Q: The target is an NB-ARC domain-containing protein from Poaceae.

Target sequence: MERFTKEQEYALHFLVSLQQILFLNLSKLQSLPEGLQKHTNLKQLVVVSCPVVRSLPEDGLPKSLQELNVCHCGNAELKQQCEGLVGTIPKIILEL

Starting minibinder: MLSDEEIEKIAVKYYKKFEKEGRKEPYLFIGLSKRIRKALRKNGLKPSKSGFEDLNELVEELKQ

Predicted complex (target, then binder):
């Protein structure tokens, strides 16, 4: 799967009480789903071993987010975006 | 590059955490492939469904 469909992004919005999301080992995934900014209960976003994800969602991440963990993804633009959030998100974990 | 074994260890770690906390801290785990679910079962865990299955089921309901 290279992208989340619009239907999947819309359905994700209905999971309004989500506090934690993990994306693991999605070798073809090029982008995270849009709409995460609206998940006001989301506390933890974990992205591990998704080597072709190039960026965080364009509409941003929710203000509620307490931890961003992006490890073993390899994309330099993604890493730079995460580094730019240091000081904004309380806990950021980046590991090559 | 993470090895398959390293990926499986990470999956076990987060699956245990999310299952223990799931009623208070609802979660979505995307990436519970057949290989990962097999590894979870080898570690005594019993994955009932994947996060993709949950999301795709909701998509089908919304199409009603």

A: Every effect on binding described here, like every structure, is computed rather than measured.

Q: Does F18I in the binder impair binding to the target?

A: Yes, predicted binding is impaired. F18, in the binder's first helix, rests against target Q20 and L22. Isoleucine keeps only Q20, suggesting that it lacks the ring's reach. The starting design remains the template, the best design so far, on which each change is made.

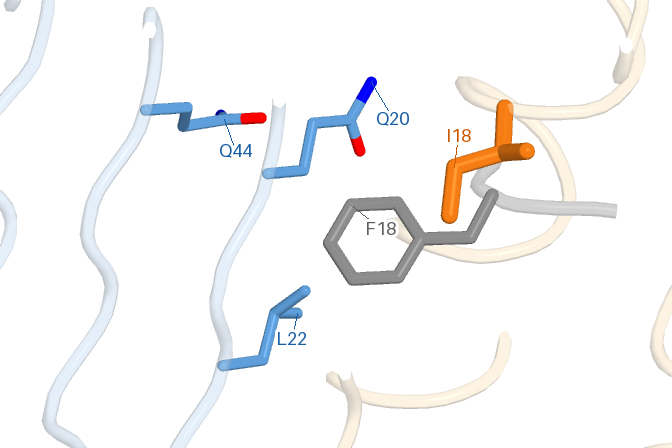
F18I beside target Q20, L22 and Q44, with the old side chain gray, the new one orange and target residues blue. The close-ups each come from a single predicted structure, whose polar contacts are dashed; some don't hold up in repeat predictions, and the text doesn't count them.

Q: Does N56D leave affinity intact?

A: No, predicted affinity drops. Both side chains hydrogen-bond to target Q8 from the binder's third helix. The added charge may be unfavorable, and binder P26 also loses a backbone bond to target Q20, but the cause is unclear.

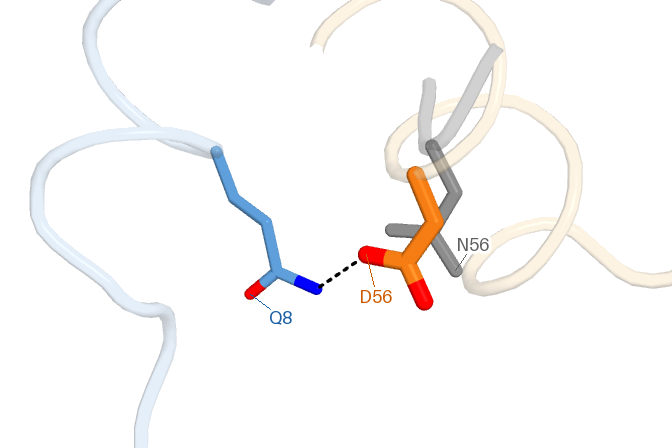
N56D beside target Q8.

Q: Is A11K a gain, a loss or neutral for binding?

A: A large predicted loss. This first-helix alanine only grazes target L24, and with lysine the binder cannot be placed reliably. There may be no room for a long, charged side chain.

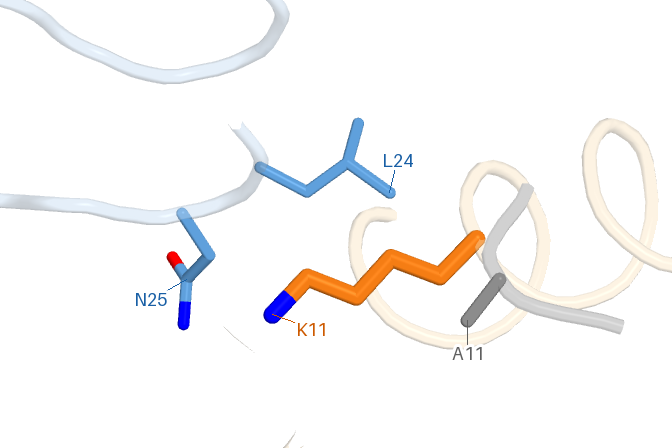
A11K with target L24 and N25.

Q: Does the Y27T variant bind more tightly than the template?

A: No, it is predicted to bind less tightly. On the binder's strand, threonine keeps tyrosine's contact with target Q20 and adds a hydrogen bond to it. That apparently cannot make up for losing the broad aromatic ring.

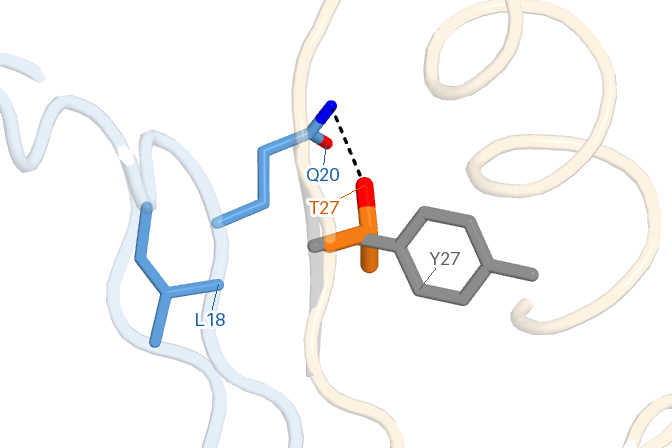
Y27T near target L18 and Q20.

Q: Does F18L reduce affinity?

A: Yes, it reduces modelled affinity. Leucine keeps target L22 but loses Q20, the reverse of isoleucine. Hydrophobicity alone seems insufficient where phenylalanine spans both.

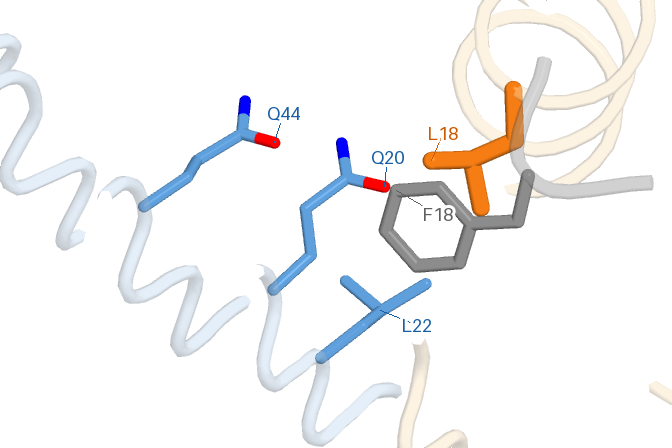
F18L with target Q20, L22 and Q44.

Q: Does V59K impair binding?

A: Yes, binding is expected to weaken. The third-helix valine sits against target E7 and Q8, whereas lysine just brushes Q8 and forms no salt bridge with E7. Compact nonpolar packing probably suits this spot better.

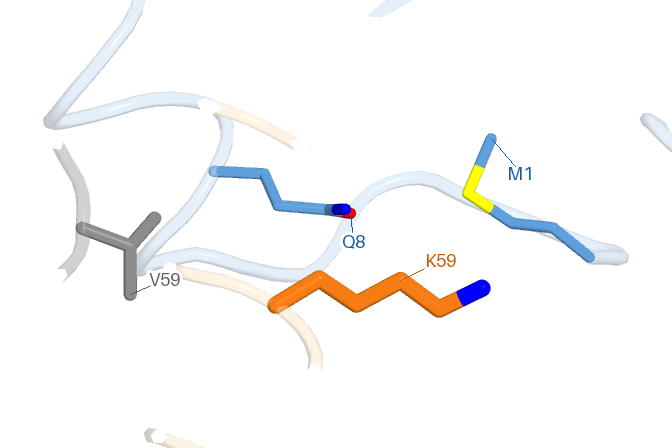
V59K near target M1 and Q8, with the old binder overlaid on the new pose.

Q: Is affinity intact after I7A?

A: No, computed affinity falls. From the first helix, isoleucine reaches target L24 and N25. Alanine retains only N25, so the lost hydrophobic contact is a likely cost.

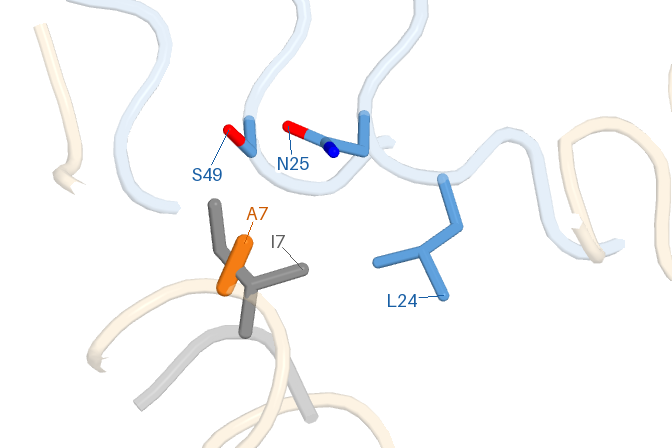
I7A with target L24, N25 and S49.

Q: How would you label F29L: gain, loss or neutral?

A: A loss, predicted to be large. The ring on the binder's strand covers target L22 and L24, while leucine reaches only L22. Bridging both leucines appears important.

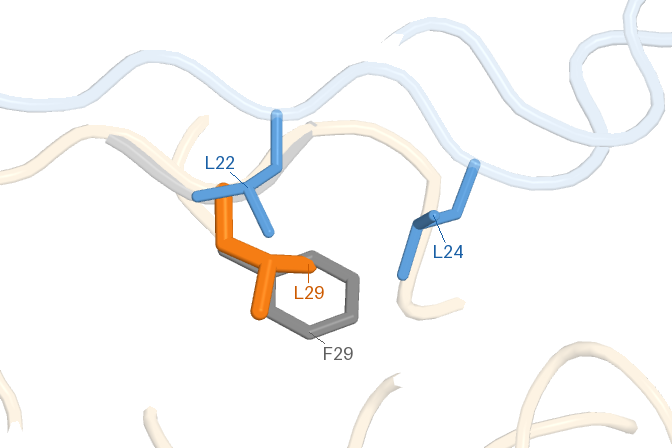
F29L beside target L22 and L24.

Q: Does the I30F variant bind more tightly than the template?

A: Yes, more tightly in the prediction. This strand position keeps its backbone hydrogen bonds to target L22 and L24 and its contacts with F4 and F23, while trading L26 for I21. The larger ring may fill this aromatic, hydrophobic patch better. Elsewhere, binder L28 gains target L15, and binder K17 swaps a hydrogen bond to target Q44 for a salt bridge with E67. This variant becomes the template.

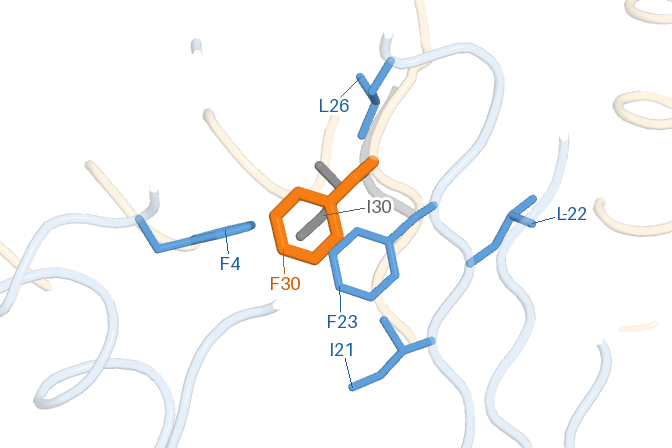
I30F among target F4, I21, L22, F23 and L26.

Q: Does F30E lower affinity?

A: Yes, predicted affinity is lower. Glutamate gives up the ring's packing and the backbone bonds, only skimming target L24 and L26. A carboxylate is probably ill suited to such nonpolar surroundings. The template keeps F30.

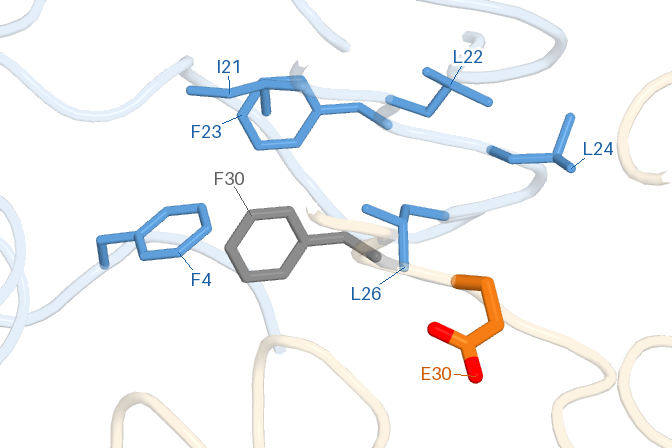
F30E among target F4, I21, L22, F23, L24 and L26.

Q: Does K17E impair binding?

A: No, it improves predicted binding. The first-helix lysine's salt bridge with target E67 gives way to a hydrogen bond from glutamate to target Q44. Exposed salt bridges often contribute little, so the new pairing may be worth more, though the contacts alone do not settle why. K17E joins the template.

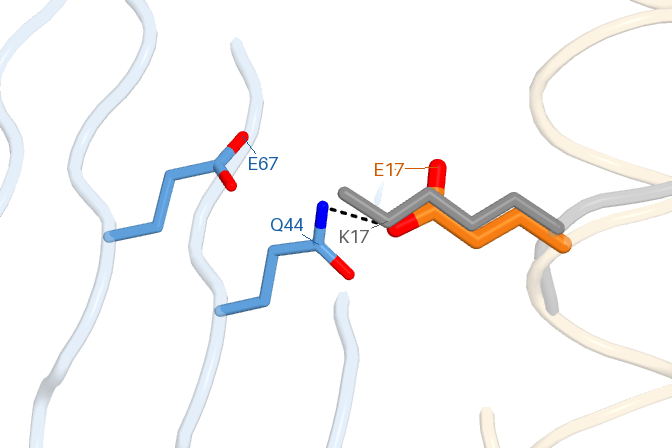
K17E with target Q44 and E67.

Q: Does V59I preserve affinity?

A: Yes, modelled affinity is about the same. Isoleucine lies against target E7 and Q8 as valine does, and its extra carbon brings no evident benefit. The template retains valine.

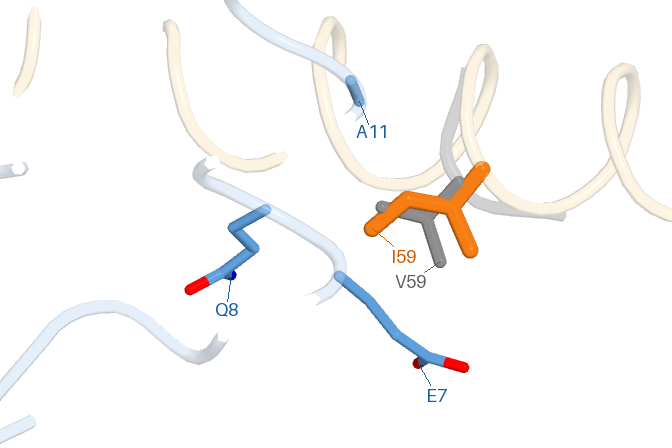
V59I near target E7, Q8 and A11.

Q: Does F18H count as a gain, a loss or neutral?

A: A large computed loss. In this template, phenylalanine touches target Q20, I21 and L22. Histidine replaces that packing with a hydrogen bond to Q20, suggesting that the ring needs to be nonpolar as well as broad.

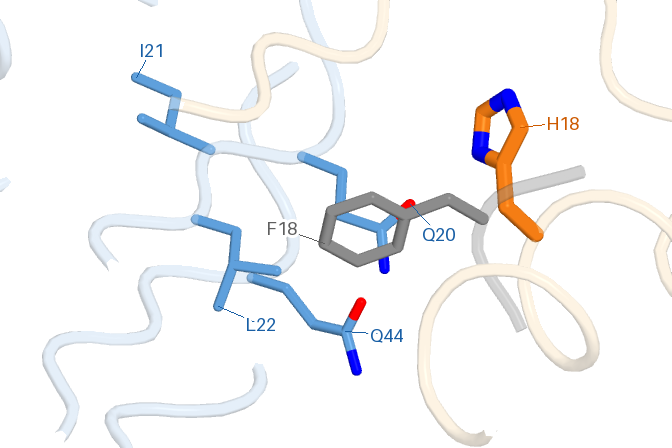
F18H with target Q20, I21, L22 and Q44.

Q: Does the E19S variant hold the target more tightly than the template?

A: No, about as tightly, by prediction. Neither residue at this first-helix position makes lasting contact with the target. Binder L55 loses touch with target Q8 and A11 at no apparent cost. The change is not kept.

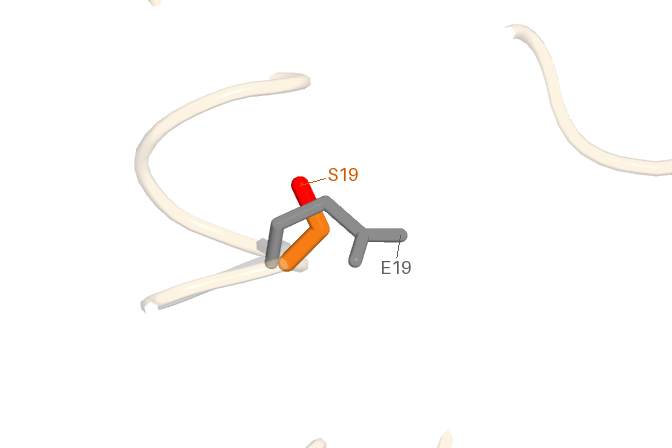
E19S, with no target residue close enough to be drawn.

Q: Does I7S reduce affinity?

A: Yes, predicted affinity falls sharply. Serine hardly reaches target L24 and N25, where isoleucine fits snugly. As with alanine, the likely problem is missing hydrophobic bulk.

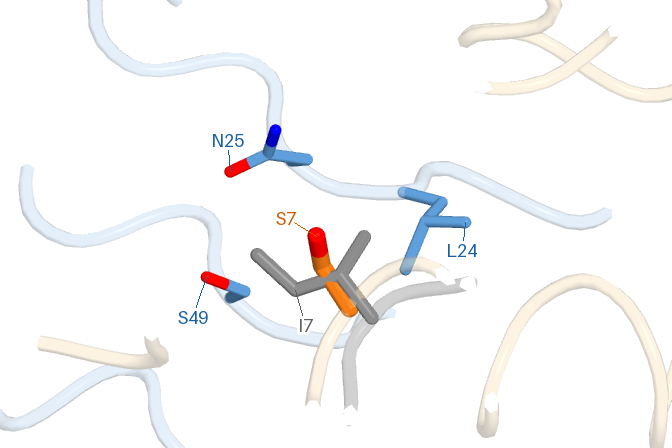
I7S beside target L24, N25 and S49.

Q: Does Y14G impair binding?

A: Yes, modelled binding is severely impaired. The first-helix tyrosine lies against target L22 and V46 and hydrogen-bonds to N69. Glycine loses all of this and may also destabilize the helix.

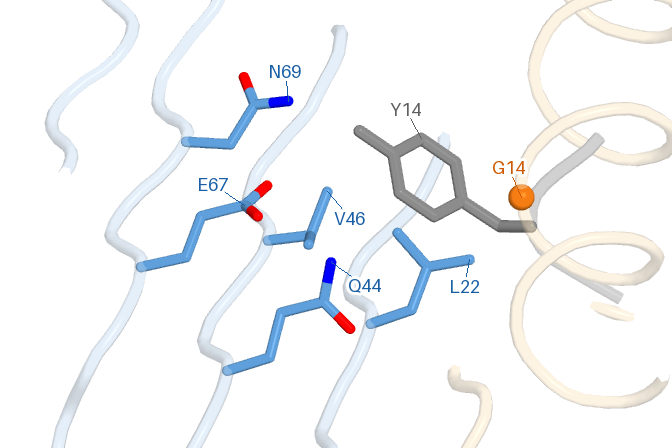
Y14G with target L22, Q44, V46, E67 and N69.

Q: Does Y14S leave affinity intact?

A: No, computed affinity drops steeply. Serine manages only a glancing contact with target L22. Binder I10 also loses target V48, and binder F18 loses target I21 and L22. A hydroxyl alone seems no substitute for tyrosine, whose ring may also support its neighbors' packing.

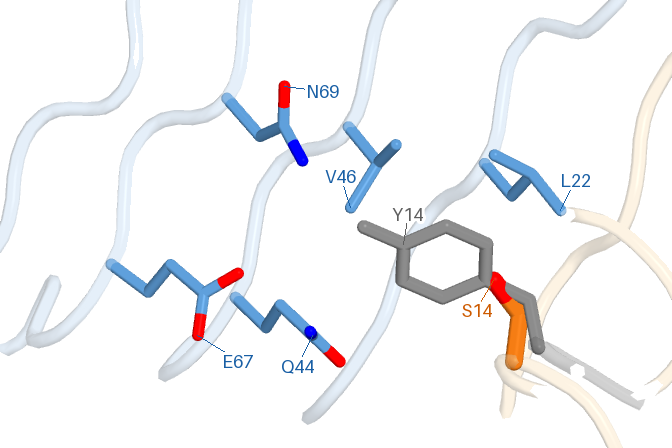
Y14S with target L22, Q44, V46, E67 and N69.

Q: Is P26K a gain, a loss or neutral?

A: A predicted gain. In the loop before the binder's strand, proline touches target S17 and forms a backbone hydrogen bond with Q19. Lysine keeps that bond, shifts its packing to Q19 and adds a backbone bond with Q20. Unlike proline, it has a backbone NH to donate, so the benefit may come from better strand pairing rather than charge. P26K is carried forward.

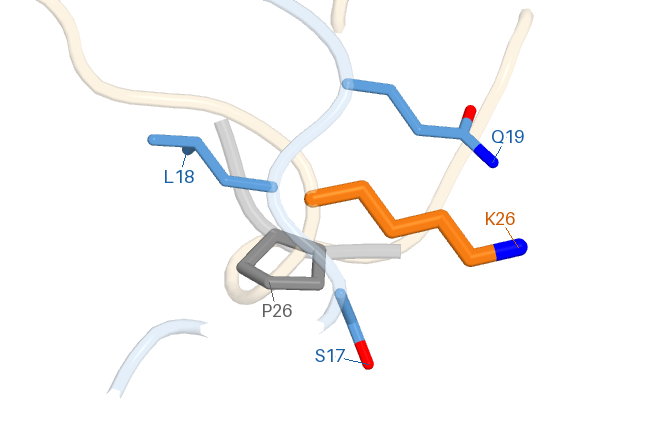
P26K near target S17, L18 and Q19.

Q: Which design comes out best overall?

A: K17E/P26K/I30F, which is predicted to bind far better than the starting design, with a confidently modelled interface.

Final sequence: MLSDEEIEKIAVKYYKEFEKEGRKEKYLFFGLSKRIRKALRKNGLKPSKSGFEDLNELVEELKQ

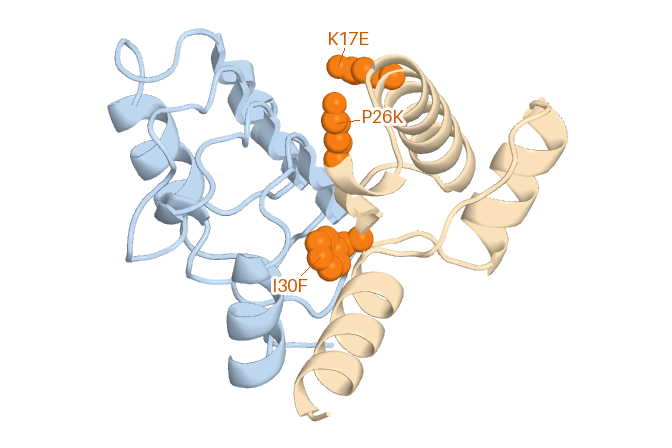
The whole final complex, with the target pale blue, the binder pale orange and side chains that differ from the start as orange spheres.

Q: What does this target want from a binder?

A: The predictions favor backbone pairing between binder positions 26, 28 and 30 and target Q19, Q20, L22 and L24. Along that binder stretch, they prefer lysine to proline at 26, tyrosine at 27, and phenylalanines at 29 and 30 to cover the target's hydrophobic strand.

In the binder's first helix, they favor hydrophobic bulk at 7 against target L24, small alanine at 11, tyrosine at 14 and phenylalanine at 18 around target L22, and glutamate at 17 facing target Q44. In the third helix, they favor neutral asparagine at 56 and valine or isoleucine at 59. Binder F52, L55, L58 and L62 add packing there, though no variant tests them.

The predictions argue against shrinking the binder's interface aromatics or I7, and against the charges tried at 11, 30, 56 and 59. They also disfavor trading a large ring for a side-chain hydrogen bond to target Q20.